Biochemist: The target is a DNA-binding MarR family transcriptional regulator from Micrococcales, possibly just one domain: MPDPSPEPRFDPLIHAPHRLRISAMLSQAGGIEFSEIQRRTGLSKSALSKHLGQLAEAGYARQAPFLRAGRSRLLVSLTETGREAYTGHVAALEKILAASRDERGST

The starting antibody Fv is: VH: QVQLQQSGPELEKPGASVKISCKASGYTSPLDVMNWVKQSHGKSLEWIGLILLAAPVTSYNQKFRGKATLTVDKSSSTAYMDLLSLTSEDSAVYFCARSPLWTFIFDYWGSGTPVTVSS VL: DIELTQSPAIMSASPGEKVTMTCSASSSYDDYHWYQQKSGTSPKRWIYDNSNLASGVPGRFSGSGSGNSYSLTISSVEAEDDATYYCQQVYGTALTFGSGTKVEIK

Computed backbone of the complex, before any changes:
Amino acid sequence: MPDPSPEPRFDPLIHAPHRLRISAMLSQAGGIEFSEIQRRTGLSKSALSKHLGQLAEAGYARQAPFLRAGRSRLLVSLTETGREAYTGHVAALEKILAASRDERGST
Amino acid sequence: QVQLQQSGPELEKPGASVKISCKASGYTSPLDVMNWVKQSHGKSLEWIGLILLAAPVTSYNQKFRGKATLTVDKSSSTAYMDLLSLTSEDSAVYFCARSPLWTFIFDYWGSGTPVTVSS
Amino acid sequence: DIELTQSPAIMSASPGEKVTMTCSASSSYDDYHWYQQKSGTSPKRWIYDNSNLASGVPGRFSGSGSGNSYSLTISSVEAEDDATYYCQQVYGTALTFGSGTKVEIK
Repeated sequence: MPDPSPEPRFDPLIHAPHRLRISAMLSQAGGIEFSEIQRRTGLSKSALSKHLGQLAEAGYARQAPFLRAGRSRLLVSLTETGREAYTGHVAALEKILAASRDERGST
Repeated sequence: QVQLQQSGPELEKPGASVKISCKASGYTSPLDVMNWVKQSHGKSLEWIGLILLAAPVTSYNQKFRGKATLTVDKSSSTAYMDLLSLTSEDSAVYFCARSPLWTFIFDYWGSGTPVTVSS
Repeated sequence: DIELTQSPAIMSASPGEKVTMTCSASSSYDDYHWYQQKSGTSPKRWIYDNSNLASGVPGRFSGSGSGNSYSLTISSVEAEDDATYYCQQVYGTALTFGSGTKVEIK
């Protein structure tokens, strides 16, 4: 469920299909390994790095190293700003889709 | 096939406001996005912001927040842009341009509305 | 104020010549789109998603590139290609246009 009170705000960066999917995944967790995002999205390493780099440049996402079984891994998470942008964008999409259904189903 | 008809040229004084219209006709969708673009004489294109035709959901280029306000009249399929507190820096041709909801490719453009701000 | 860097700003070419223009951003990796604008007219969709030609665009046009730098190439220019070409992508939270490359055909 989206946040019940977020201000709808359309966000062109999050709206791109791969970045929307990535943001949705990150919104459900405190962090996800880079490799797990890659596995779920089917993106190449370079394509995923591209999308995460753009989210990071906007201040929406961050990557942090951590050790797991002696190997350095990357944990990806949304920033507070990124979560606000995502929830605002979802609210915008919900409003757009509701308006579209009302026009089709109206008398 | 979408057609975008923009309002005619505007001549204004510094400090005034102006409202530009862009009427969409032909095959349109409630998921269409109307973008606004500024082109100063002989200069590059600047994206101002966007609004959905079906709902007043907007996004603005930070540079134009406080300068431009985007609205829509759904019943007439017309998007509007208000430019506030005009200065000579606002003199330009302003285009509306349509993109589908899922892309940022501007596939249909209006003919442009010249705005001249004279001192 | 962040813009896509286009080069060259202006070029001249004779019919039949190959021309190439570039568009780059220091930190953005989004797909590039290109528009053609002839003097006194509105821009037209020309190339989208880096390399796809819009309907009606002649086959002499192509788009290519990698990373943060993309190019538009005209393999053999014709008089009708006299125009300014703009690249565009999402950069940050905005849609951003390049500074433009004006192609003059002699």

Where is the site?

Structural biologist: It spans the target's F10 to L20, helical residues around K50, Q54 and E57, loop residue Y60, and a helical stretch from A92 to E103. Antibody residues carry HC or LC, for heavy or light chain, and are numbered sequentially; the rest are the target's. All structures and binding outcomes here are computational estimates, not measurements.

Biochemist: What does HC W102->N do? That CDR-H3 tryptophan lies against H15.

Structural biologist: It is predicted to impair binding severely. No reliable pose emerges, but a small polar amide probably cannot replace the broad ring against the histidine.

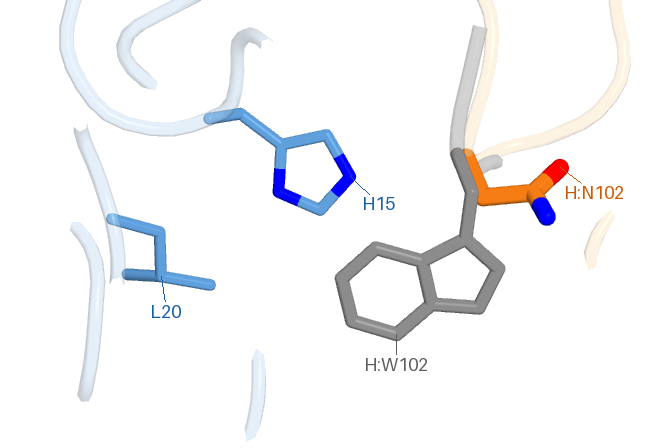
HC W102->N beside H15 and L20, with the old side chain gray, the new one orange and target residues blue. In every panel, a dashed line is a polar contact in that particular model; the text goes by what most predictions agree on, which may be fewer bonds.

Biochemist: Consider HC T58->L, LC S27->H and LC Y29->L together. The threonine makes a backbone hydrogen bond with F10, the serine grazes E57, and the tyrosine rests on K50.

Structural biologist: The calculation strongly disfavors this candidate and leaves its placement uncertain. Losing the aromatic ring against the lysine may hurt, but no mutation can be singled out.

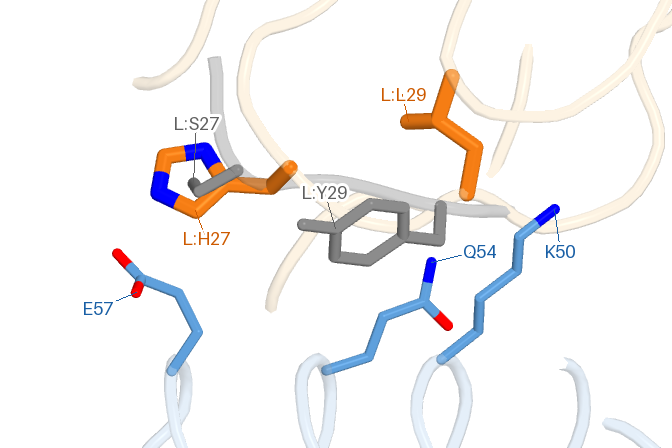
LC Y29->L and LC S27->H near K50, Q54 and E57.

Biochemist: And LC D30->T, where the CDR-L1 aspartate forms a salt bridge with R19?

Structural biologist: Predicted binding is far worse, with no dependable model of the complex. Threonine is neutral, so the lost charge pairing is the likely cause.

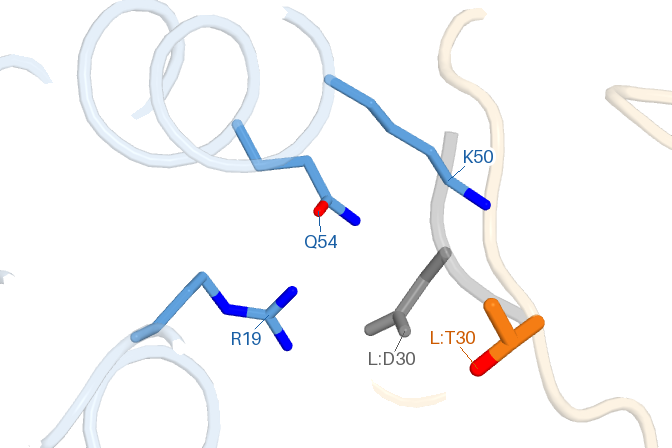
LC D30->T near R19, K50 and Q54.

Biochemist: HC A55 in CDR-H2 touches K95. What about HC A55->N?

Structural biologist: That is heavily disfavored by the calculation. Without a trustworthy pose, I can only infer that a larger, polar side chain fits poorly against this helix.

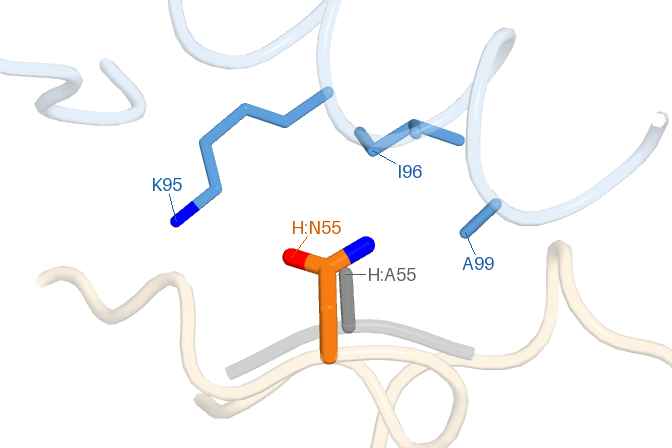
HC A55->N near K95, I96 and A99.

Biochemist: Take HC V57->I, LC D30->E and LC T93->A. The valine contacts F10, A92 and K95, the aspartate pairs with R19, and the threonine meets Y60.

Structural biologist: Together they are predicted to impair binding greatly, and the pose is unresolved. Glutamate keeps the charge but reaches farther, which might misalign the salt bridge; the other mutations could also be responsible.

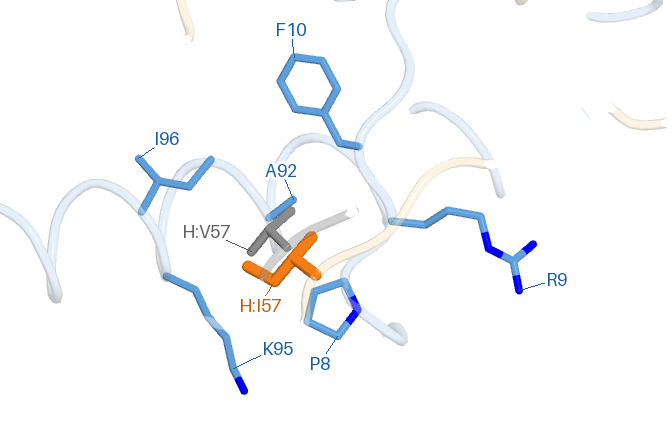
HC V57->I among F10, A92, K95 and I96.

Biochemist: How about HC L52->F with LC V90->L? The CDR-H2 leucine sits against I96, and the CDR-L3 valine against L13.

Structural biologist: The calculation strongly favors the pair, and this becomes the parent sequence. HC F52 touches both F10 and I96, LC L90 reaches P12 as well as L13, and LC D30 gains a hydrogen bond to Q54. Larger hydrophobic side chains plausibly fill spare room, though their contributions cannot be separated.

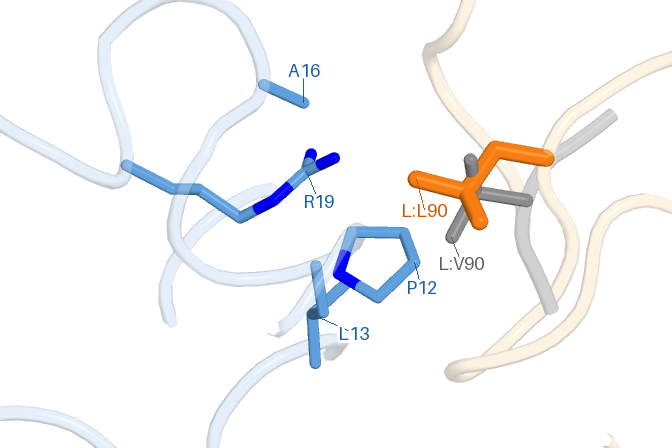
LC V90->L near P12, L13, A16 and R19.

Biochemist: HC L50 also leans on F10. What happens with HC L50->G?

Structural biologist: Binding is predicted to suffer badly, and no convincing pose remains. Glycine presumably leaves a cavity beside the target's ring and may loosen the antibody's backbone.

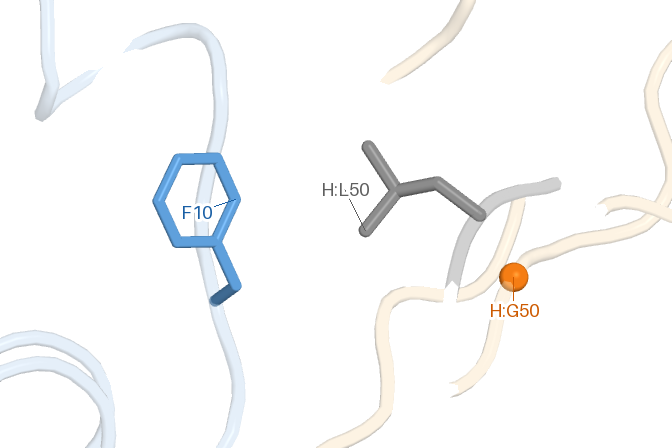
HC L50->G beside F10.

Biochemist: Now HC S59->T with LC L90->F. The serine hydrogen-bonds to the F10 backbone and touches F10 and P12; the leucine covers P12 and L13.

Structural biologist: This candidate is sharply disfavored by the calculation. Both mutations add bulk near P12, so crowding is plausible, but the complex is too uncertain to confirm it.

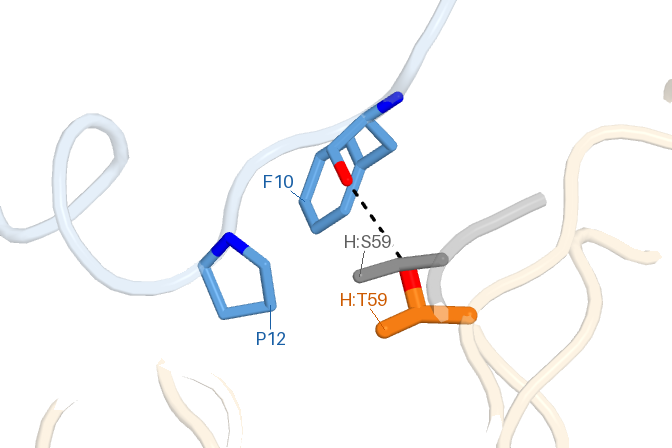
HC S59->T beside F10 and P12.

Biochemist: What of HC D32->F, in CDR-H1? The aspartate has no consistent contact with the target.

Structural biologist: It is predicted to improve binding and joins the parent sequence. The phenylalanine makes no consistent contact either, so contacts don't explain the gain. An effect on loop shape or overall charge is conceivable.

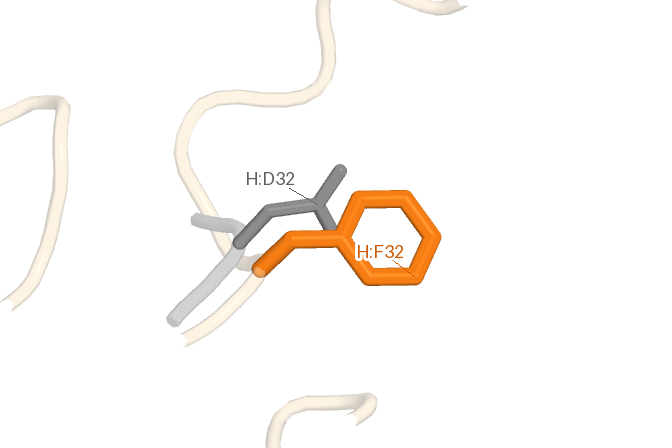
HC D32->F, with no target residue close enough to be drawn.

Biochemist: Nearby, HC P30 rests against S100 and E103. And HC P30->N?

Structural biologist: The calculation is essentially indifferent, so the parent sequence stays. The asparagine hydrogen-bonds to E103, perhaps just compensating for the proline's lost packing.

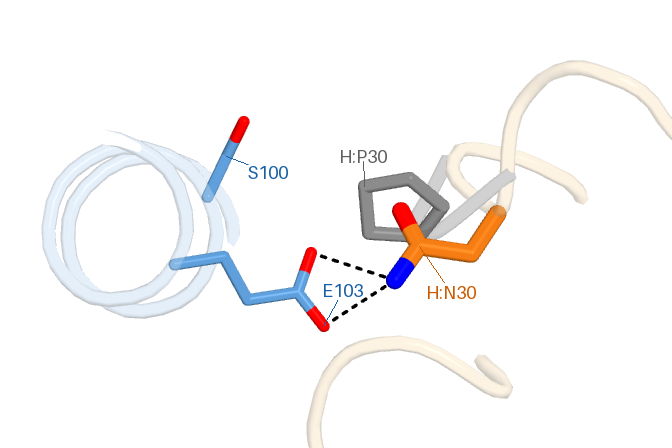
HC P30->N near S100 and E103.

Biochemist: Suppose we pair HC L50->I with LC T93->R. The leucine contacts F10, and the threonine now lies against L13.

Structural biologist: Predicted binding hardly changes, and neither is kept. HC I50 still meets F10, while LC R93 touches L13 and Y60 and hydrogen-bonds to the latter. HC F104 loses contact with F10, so gains and losses may cancel.

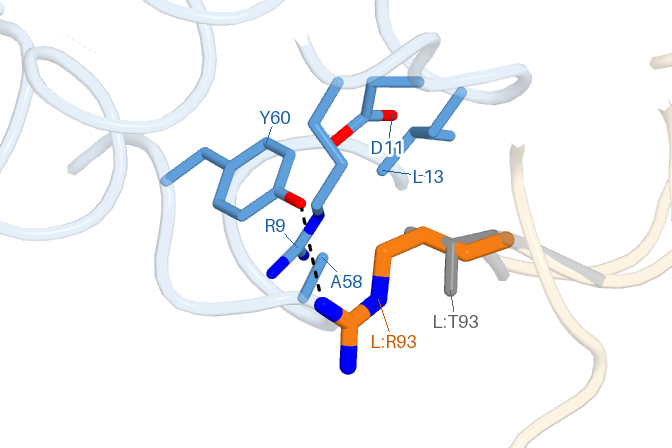
LC T93->R near D11, L13 and Y60.

Biochemist: What about HC F52->L, LC Y91->F and LC T93->S? The phenylalanine spans F10 and I96, the tyrosine brushes E57, and the threonine touches L13.

Structural biologist: The set is predicted to impair binding. HC L52 retains both partners, LC F91 skims Q54, LC S93 hydrogen-bonds to Y60 instead of touching L13, and HC A55 gains I96. Leucine may cover the hydrophobic patch less fully, but this candidate doesn't isolate that.

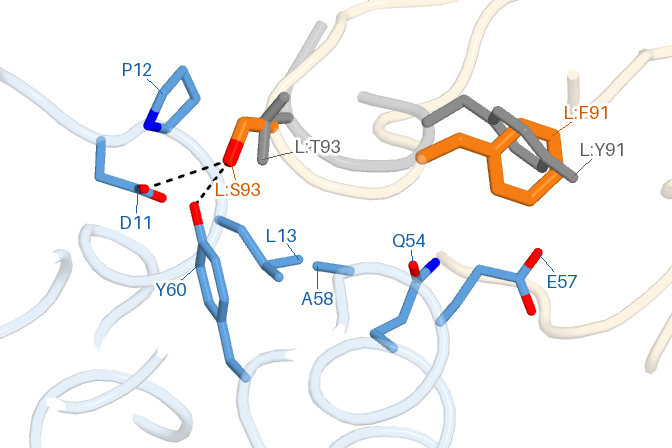
LC T93->S and LC Y91->F near L13, Q54, E57 and Y60.

Biochemist: Consider HC P30->N, LC D31->P and LC T93->R. The proline meets S100 and E103, the aspartate has no persistent target contact, and the threonine meets L13.

Structural biologist: The calculation favors this combination, and all three enter the parent sequence. HC N30 hydrogen-bonds to S100, while LC R93 lies against D11 and hydrogen-bonds to Y60. LC P31 makes no persistent contact but might stiffen CDR-L1. Since the other two appeared in neutral candidates, the proline or the combination may matter; neither explanation is established.

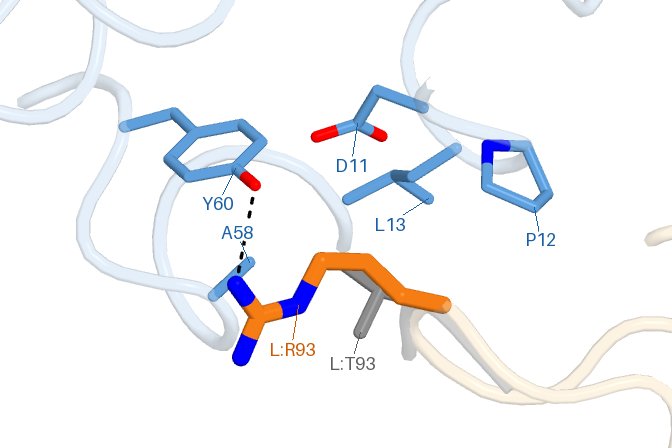
LC T93->R near D11, P12, L13 and Y60.

Biochemist: And HC S29->D, HC V57->I and LC Y91->I? The serine has no regular target partner, the valine contacts F10, A92, K95 and I96, and the tyrosine grazes E57.

Structural biologist: Predicted binding is about level, so the parent sequence stands. HC D29 just reaches R104, HC I57 loses A92, and LC I91 has no stable contact. HC N30 gains packing with S100 and a hydrogen bond to E103, perhaps offsetting the lost HC K74 salt bridge to E103 and LC S27 hydrogen bond to E57. Isoleucine seems tolerable at HC 57, at least here.

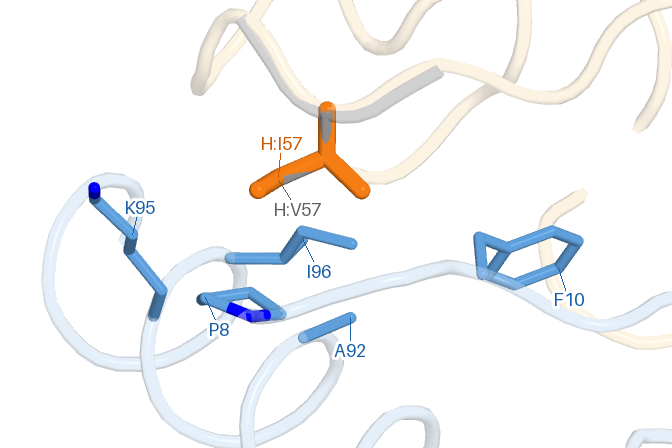
HC V57->I among F10, A92, K95 and I96.

Biochemist: How does HC F104->L fare with LC L90->F? The CDR-H3 phenylalanine contacts F10, P12 and H15, and the leucine touches P12.

Structural biologist: The pair is disfavored by the calculation. HC L104 only brushes P12, while LC F90 covers P12 and L13. HC A55 gains K95 and LC Y29 gains A47 and H51, but HC V57 loses A92, HC W102 loses L20, and LC S27 loses its bond to E57. Losing the central ring is a plausible cause, though LC F90 has now appeared in two disfavored candidates.

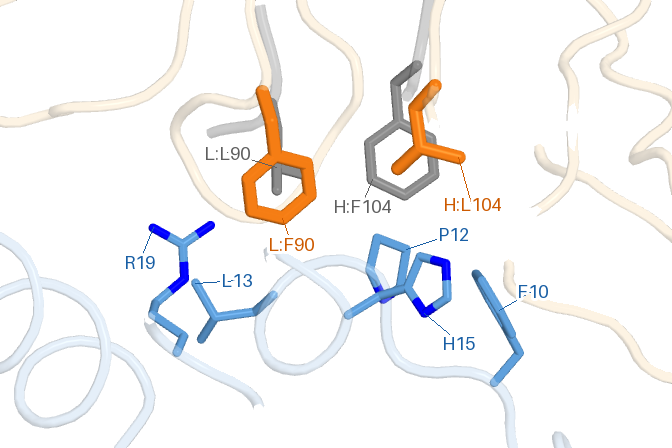
HC F104->L and LC L90->F near F10, P12, L13 and H15.

Biochemist: Which design comes out best overall?

Structural biologist: The one carrying HC P30->N, HC D32->F, HC L52->F, LC D31->P, LC V90->L and LC T93->R. It has a confidently modelled interface and is predicted to bind far better than the start: VH: QVQLQQSGPELEKPGASVKISCKASGYTSNLFVMNWVKQSHGKSLEWIGLIFLAAPVTSYNQKFRGKATLTVDKSSSTAYMDLLSLTSEDSAVYFCARSPLWTFIFDYWGSGTPVTVSS VL: DIELTQSPAIMSASPGEKVTMTCSASSSYDPYHWYQQKSGTSPKRWIYDNSNLASGVPGRFSGSGSGNSYSLTISSVEAEDDATYYCQQLYGRALTFGSGTKVEIK

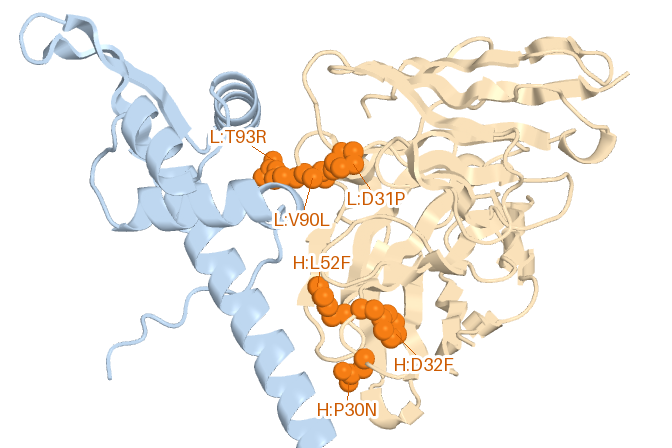
The whole final complex, with the target pale blue, the antibody pale orange and side chains that differ from the start as orange spheres.

Biochemist: So what does this target want from a binder?

Structural biologist: The predictions favor hydrophobic coverage of F10, P12, H15 and I96: aromatics at HC 52, 102 and 104, and branched aliphatic residues at HC 50, HC 57 and LC 90. Around that core, they favor LC D30 paired with R19 and a small residue at HC 55. The best model also has HC S59 bonding to the F10 backbone, LC Y29 against K50, HC N30 bonding to S100, and LC R93 bonding to Y60, although their individual benefits are unproven. Away from direct contact, phenylalanine is favored over aspartate at HC 32.

The clearest predicted liabilities are glycine at HC 50, asparagine at HC 55 or 102, and neutral threonine at LC 30. Extra bulk at HC 59 or beyond leucine at LC 90, and a smaller residue at HC 52 or 104, also look risky, but that evidence comes from combined mutations.